The target is a CtsR family transcriptional regulator from Clostridia, or possibly one domain of it.

Target sequence: MNSLSWEIEQYIKGQMEQAHSDVLEIQRSMLSQLFNCVPSQINYVLSTRFTPAQGYLVESRRGGGGFVRIVCLTFDGDEDLKQVLTETIGEEISQNEAEGLLESLLSQGYLEDRESLILKTMLKDRVIGGDKKSRDTLRANLLKHALSAICQ

The binder is a helical minibinder of 79 residues.

Starting binder sequence: MSPALERLRRAIEALLRAAETAPPEDFISFLLKLRVAIRKLERSPDGRTPEGQEVLAELRAAEDRVEELKERAVQREAQ

The predicted pose of the binder on its target:
Amino acid sequence: MNSLSWEIEQYIKGQMEQAHSDVLEIQRSMLSQLFNCVPSQINYVLSTRFTPAQGYLVESRRGGGGFVRIVCLTFDGDEDLKQVLTETIGEEISQNEAEGLLESLLSQGYLEDRESLILKTMLKDRVIGGDKKSRDTLRANLLKHALSAICQ
Amino acid sequence: MSPALERLRRAIEALLRAAETAPPEDFISFLLKLRVAIRKLERSPDGRTPEGQEVLAELRAAEDRVEELKERAVQREAQ
């Protein structure tokens, strides 16, 4: 059983995918009517499921009768992603940074749930051990190699 | 200006706004998105136009700003 928020999220993502478009414009009232919910539930989904960290920009349009515009910043080309990941992770990465990166990759479909869970678990400070510099250095190396293997 | 460049410019503005209040774990994702966008635009015909070059400069400036915000967030956690 899926929550109402999940259903609204999947509808929006599905509309963008079906249109092969990185932009969706839609009336908030239409979403409320379609899902038989109050507008505040739509706002909740937009603010929690469509964040810039997850690769989305949500804009309200003035004078548009309650229109919202959802823009998706997608990663294209696996080769570009691998190189940029290596450069962006660098020599050290904290547990919090690694978890944020994994969540972003998961939400955009570059990781499966099981892959994200395994990596989050294995890369925790208490699992790696050692002082902060040693942990962050090893974490960066492990993450770069794991993501390189997964994003082939 | 093409619609794709206009959308990218708006996305940069929104990303920077979000980064100003973002938790420390989000900054690496912002940097990733900006760097991917830079590489895509550099390869694209749009990137060869004067307008595209302006957007590339904005992307690079946004990358620098996000790095600055990341450094500030690290300092706040150290206190």

The site has two parts. Binder helix 1 lies against target strands carrying V23, L57, E59, R69 and V71. Helix 2 runs past target F75 and along a helical surface, where V84, L85 and L101 offer hydrophobic contact and D80, E87 and E97 add negative charge. Helix 3 reaches the edge of that surface.

Every structure and binding outcome here comes from prediction, and none has been measured. Each design is made from, and compared with, the current lead, which at first is the starting binder. All changes are to the binder.

## Design 1: A11→K, L32→M, V36→K

In helix 1, A11 only grazes target L57 and L73. In helix 2, L32 packs against target F75, V84 and L85, and V36 against F75 and V84.

The predicted binding verdict is unfavorable, and the starting binder stays. No reliable pose emerges. Lysines may be costly beside these hydrophobic residues, but no single change can be blamed.

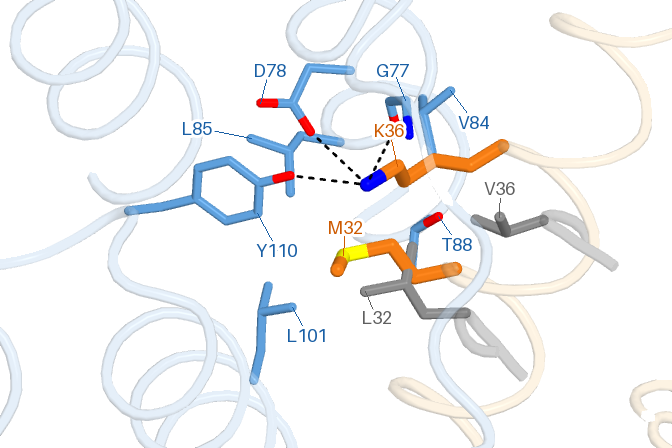
L32→M and V36→K near target V84, L85, T88 and L101, with old side chains gray, new ones orange and target residues blue. Here and below, any dashes link polar atoms that lie close in one sampled model; the text counts only contacts that most of the models share.

## Design 2: A14→I

A14, in helix 1, rests against target L57.

The A14→I variant is predicted to bind more avidly and becomes the current lead. Isoleucine packs against target V71 and the side chains of E59 and R69, while binder R7 and R10 gain contacts with target S21 and V23, respectively. The larger hydrophobic group probably fills space that alanine leaves open. Even charged target residues have carbon stems to pack against.

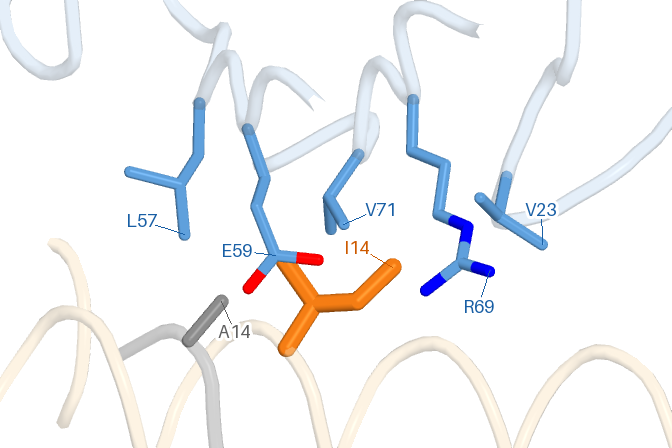
A14→I among target V23, L57, E59, R69 and V71.

## Design 3: R17→L

R17, a turn farther along helix 1, forms a salt bridge with target E59.

Predicted affinity decreases, so R17 stays. Leucine finds no lasting contact, and binder R7, R10 and A11 lose contacts around target S21 to V23. Some packing appears elsewhere, but it apparently cannot replace the charge pair.

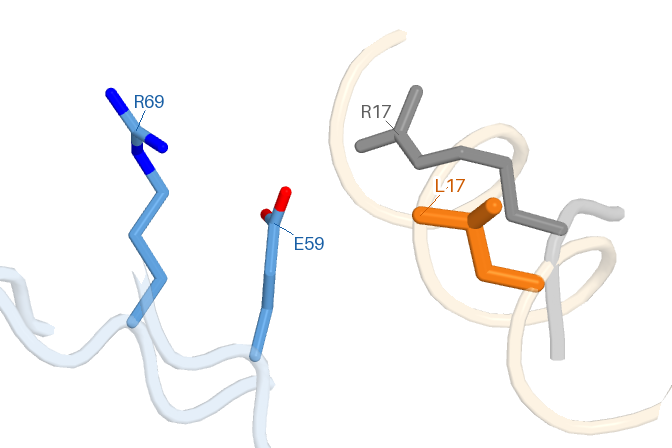
R17→L beside target E59 and R69.

## Design 4: I14→A, R39→D, R43→K

I14 packs on the target strands. In helix 2, R39 touches target D80, hydrogen-bonds to Q83 and pairs with E87, while R43 forms salt bridges with target E79 and D80.

Modelled binding is far worse than that of the current lead, which is kept. The complex has no dependable pose. Reverting to alanine gives up the earlier gain, and aspartate in an acidic patch is probably repelled. The milder R43→K cannot be judged separately.

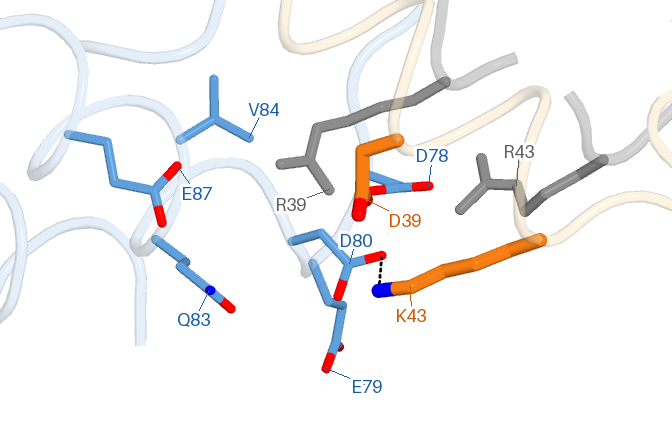
R39→D and R43→K near target E79, D80, Q83 and E87.

## Design 5: S29→W

S29, in helix 2, lightly brushes target P52, L73 and S104.

This variant probably binds far worse and is dropped. The prediction cannot settle on a pose. Light contact need not mean spare room, and tryptophan may simply be too large here.

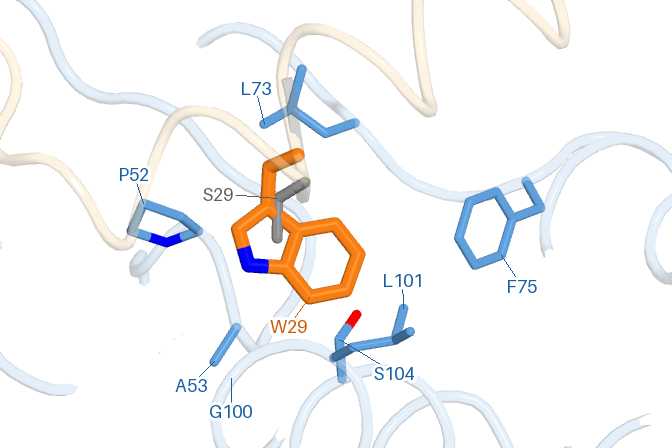
S29→W among target P52, L73, F75, L101 and S104.

## Design 6: R7→Y, E25→H, R39→Y

R7, in helix 1, packs against and hydrogen-bonds to target S21. Binder E25, in helix 2, skims target N96 and G100, and R39 engages target D80, Q83 and E87.

The computed verdict is strongly unfavorable, with no trustworthy pose, and the current lead stands. Losing two arginines near acidic target residues is a plausible cause, though the three effects cannot be separated.

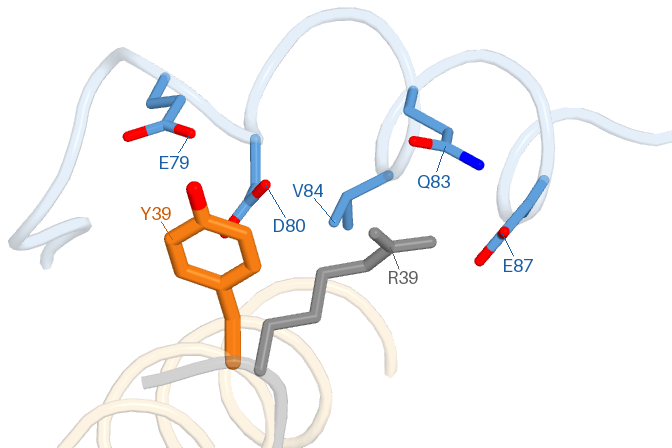
R39→Y, laid onto the earlier design's pose, near target D80, Q83, V84 and E87.

## Design 7: K40→N

K40, in helix 2, lies against target D76 and forms a salt bridge with it.

The K40→N variant is expected to bind less avidly, so lysine stays. Asparagine hydrogen-bonds to the backbone of target D76, but this neutral bond seems a poor exchange for lysine's charge and packing.

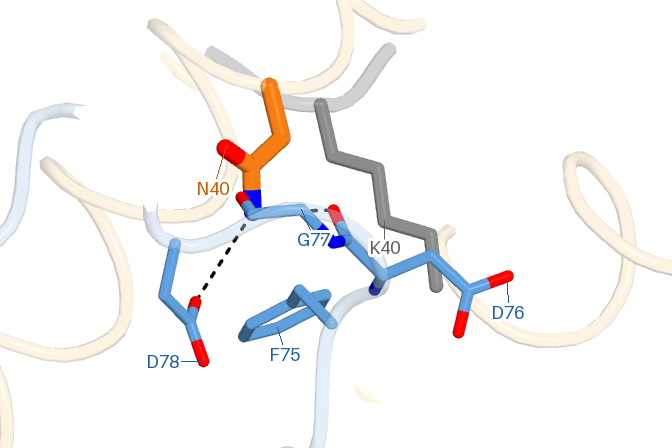
K40→N beside target F75, D76, G77 and D78.

## Design 8: I14→E

I14 sits against target E59, R69 and V71.

Computed affinity falls sharply, and isoleucine is retained. Glutamate touches target L57 but comes close to the like charge of E59. The pose shifts, and binder R7 and R10 lose their contacts with target S21 and V23. Repulsion and lost hydrophobic packing probably outweigh any attraction to target R69.

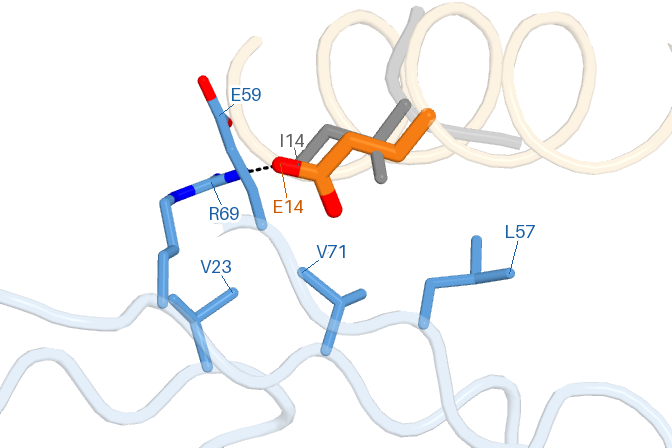
I14→E among target V23, L57, E59, R69 and V71.

## Design 9: R10→Q, R35→L, A78→V

R10, in helix 1, packs against target V23. R35, in helix 2, touches target V84 and hydrogen-bonds to T88. A78, in helix 3, has no persistent target contact.

Binding is predicted to be much worse than the current lead's, and all three changes are discarded. No convincing pose forms. Leucine cannot keep the hydrogen bond to target T88, but the other changes may matter too.

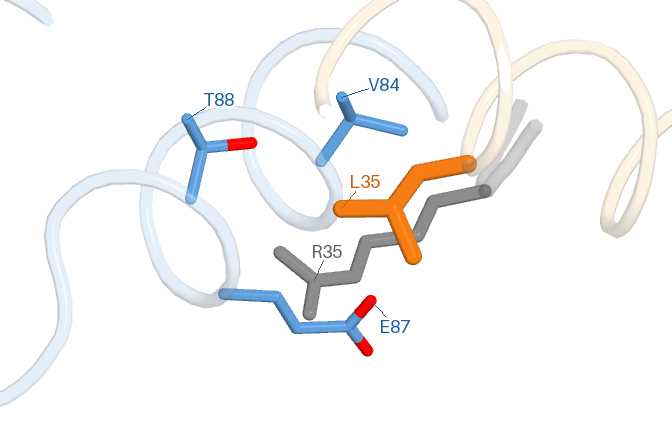
R35→L beside target V84, E87 and T88.

## Design 10: P24→A

P24, at the start of helix 2, makes only glancing contact with target E97.

The P24→A variant is predicted to bind better and becomes the current lead. Alanine itself has no stable target contact. Binder R35 gains packing against target E87, although binder E63 also approaches that like charge. The contacts do not clearly explain the gain; removing proline may let the helix settle differently.

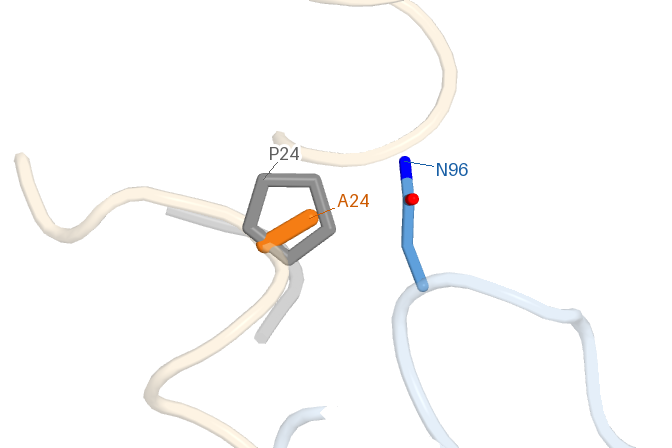
P24→A near target N96.

## Design 11: K70→F

K70, in helix 3, forms a salt bridge with target E97.

The modelled verdict is strongly unfavorable, so the change is dropped. No reliable pose remains. Phenylalanine cannot pair with glutamate, which suggests that this charge pair matters even at the edge of the site.

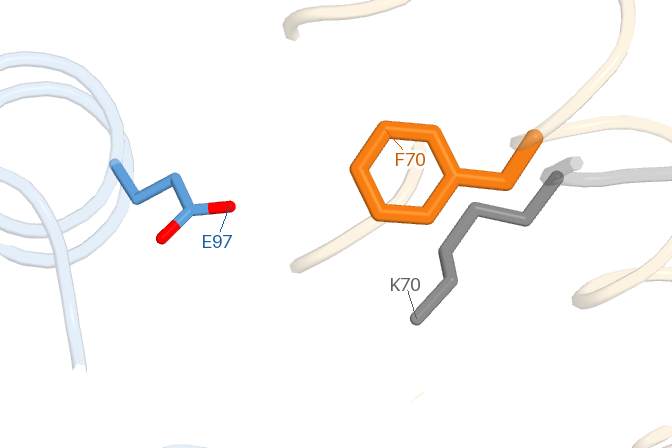
K70→F beside target E97.

## Design 12: R7→E

R7 hydrogen-bonds to target S21 and packs against S21 and V23.

The R7→E variant is expected to bind far less avidly, and arginine stays. Glutamate only brushes target D22 and V23. Binder R10 loses its packing on target V23 and its salt bridge with target E25, and binder A11 leaves target D22. A shorter, negative side chain probably suits this acidic region poorly, loosening its neighbors as well.

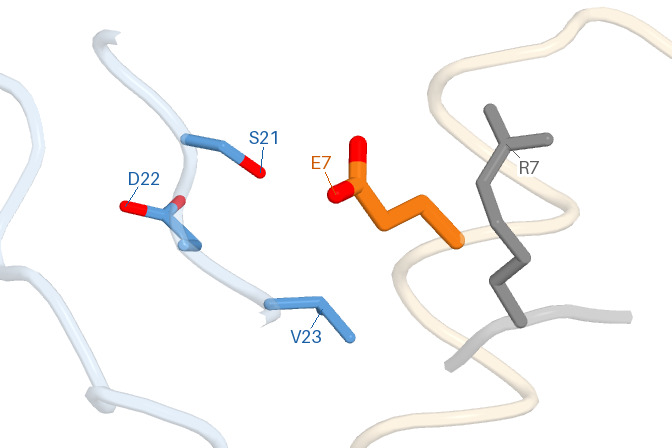
R7→E near target S21, D22 and V23.

## Design 13: R35→N

R35 packs against target V84 and E87, forms a salt bridge with E87 and hydrogen-bonds to T88.

Predicted affinity drops steeply, and the current lead is unchanged. Asparagine keeps the hydrogen bond but loses the packing and salt bridge, and helix 1 contacts around target S21 to V23 also go. The bond to T88 alone appears insufficient, perhaps because asparagine covers so little surface.

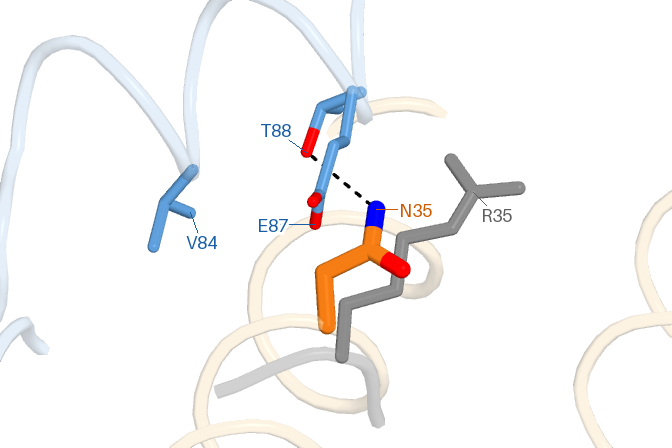
R35→N beside target V84, E87 and T88.

## Design 14: K70→R

K70 meets the target through its salt bridge with E97.

Modelled binding is better, making this the current lead. Arginine keeps the salt bridge, packs against target E97 and hydrogen-bonds to the backbone of target T88 and E92. Binder L31 and R35 gain packing on target T88, and binder V74 on E97, though some other contacts go, including that of binder V36 with target V84. Arginine's broad guanidinium group likely helps by keeping the charge that phenylalanine lacks while offering more hydrogen bonds than lysine.

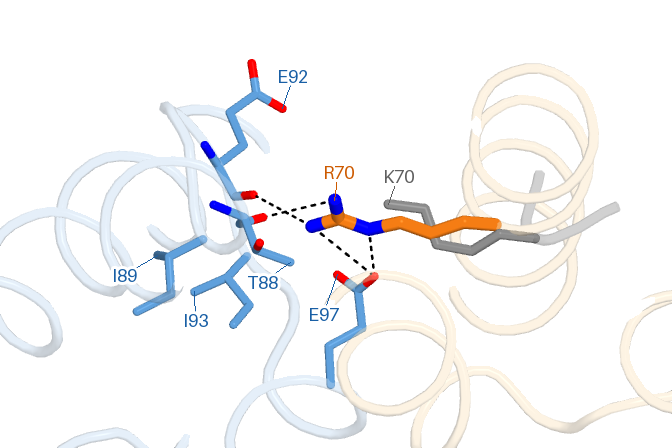
K70→R among target T88, I89, E92, I93 and E97.

## Design 15: R35→H

R35 now hydrogen-bonds to the backbone of target E87, and both bonds to and packs against T88.

This variant probably binds about equally, so the current lead stays. Histidine keeps the hydrogen bond and packing at target T88. Binder V36 gains contact with target F75, while binder L31 loses T88. A full positive charge seems dispensable here if the side chain both bonds and packs, which asparagine does not manage in the earlier lead.

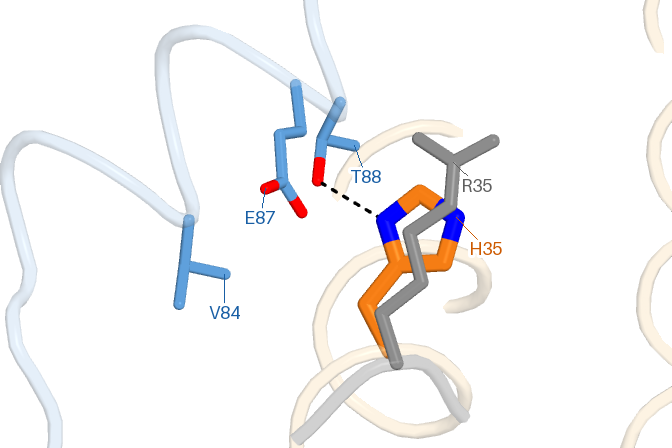
R35→H beside target V84, E87 and T88.

## Design 16: I14→E, D26→E, S29→R

I14 packs against target L57, E59, R69 and V71. In helix 2, D26 rests on target P52, and S29 grazes target P52, L73 and S104.

The predicted verdict is strongly unfavorable, and none of the changes is kept. No credible pose is found. I14→E, already very costly alone, could account for this. Arginine at 29 may add crowding, as suspected for tryptophan, while the effect of D26→E is unknown.

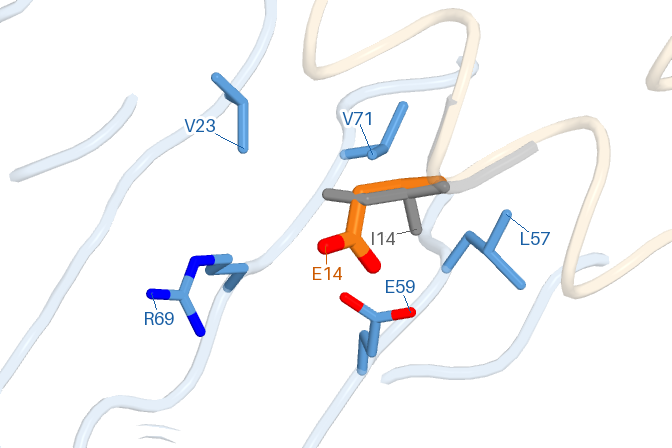
I14→E, laid onto the earlier design's pose, among target L57, E59, R69 and V71.

## Design 17: R35→H, V36→M, L69→F

R35 contacts target E87 and T88, and V36 now only skims target V84. Binder L69, in helix 3, has no lasting target contact.

This variant is predicted to bind more avidly and becomes the current lead. H35 again bonds to and packs against target T88. M36 reaches target F75, L81 and V84, while F69 stays clear of the target. Since R35→H alone is neutral, methionine filling this hydrophobic patch is an appealing explanation, but F69 or the combination could also contribute.

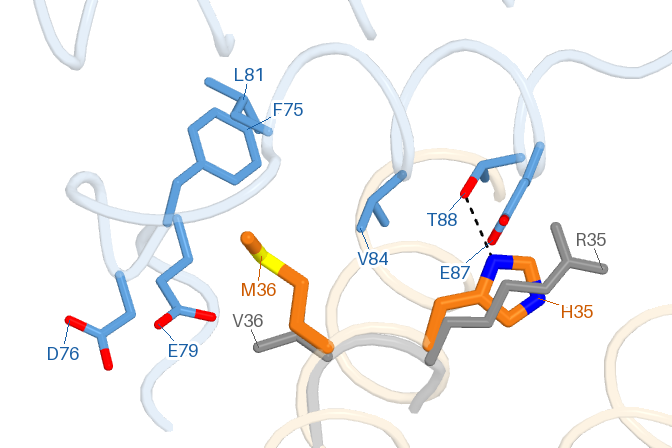
R35→H and V36→M near target F75, L81, V84, E87 and T88.

## What the target wants

Design 17 is the best overall, carrying A14→I, P24→A, R35→H, V36→M, L69→F and K70→R. Its interface is confidently modelled, and it is predicted to bind far better than the starting binder.

Final binder sequence: MSPALERLRRAIEILLRAAETAPAEDFISFLLKLHMAIRKLERSPDGRTPEGQEVLAELRAAEDRVEEFRERAVQREAQ

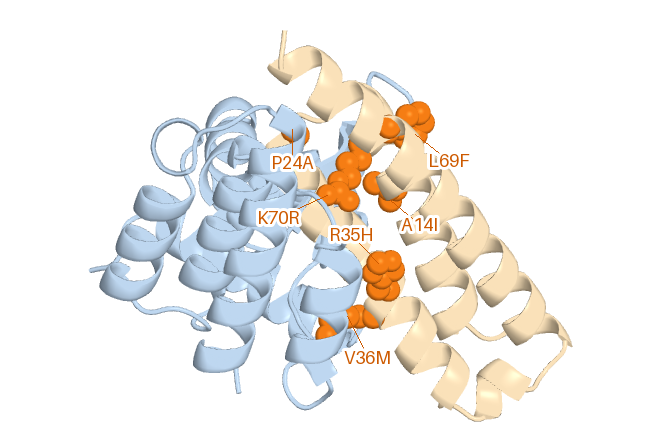
The whole final complex, with the target pale blue, the binder pale orange and side chains that differ from the start as orange spheres.

The predictions favor hydrophobic packing on both parts of the site. On the strands, binder position 14 does best with isoleucine against target E59, R69 and V71. In helix 2, binder I28, F30, L32 and M36 cover a surface that includes target L57, F75, L81, V84, L85 and L101, although none of these four is tested alone.

Around that packing, the predictions favor long, basic side chains: binder R7 near target S21 and D22, R17 at E59, K40 near D76, and R70 at E97 and the neighboring backbone. Binder R39 and R43 also pair with the acidic patch of target E79, D80 and E87, though they are changed only in combinations. Position 35 suits arginine or histidine, which can both bond to and pack against target T88. At position 24, alanine is preferred to proline.

The predictions argue against acidic residues at 7 and 14, neutral replacements for the basic residues at 17, 40 and 70, asparagine at 35, and bulk at 29.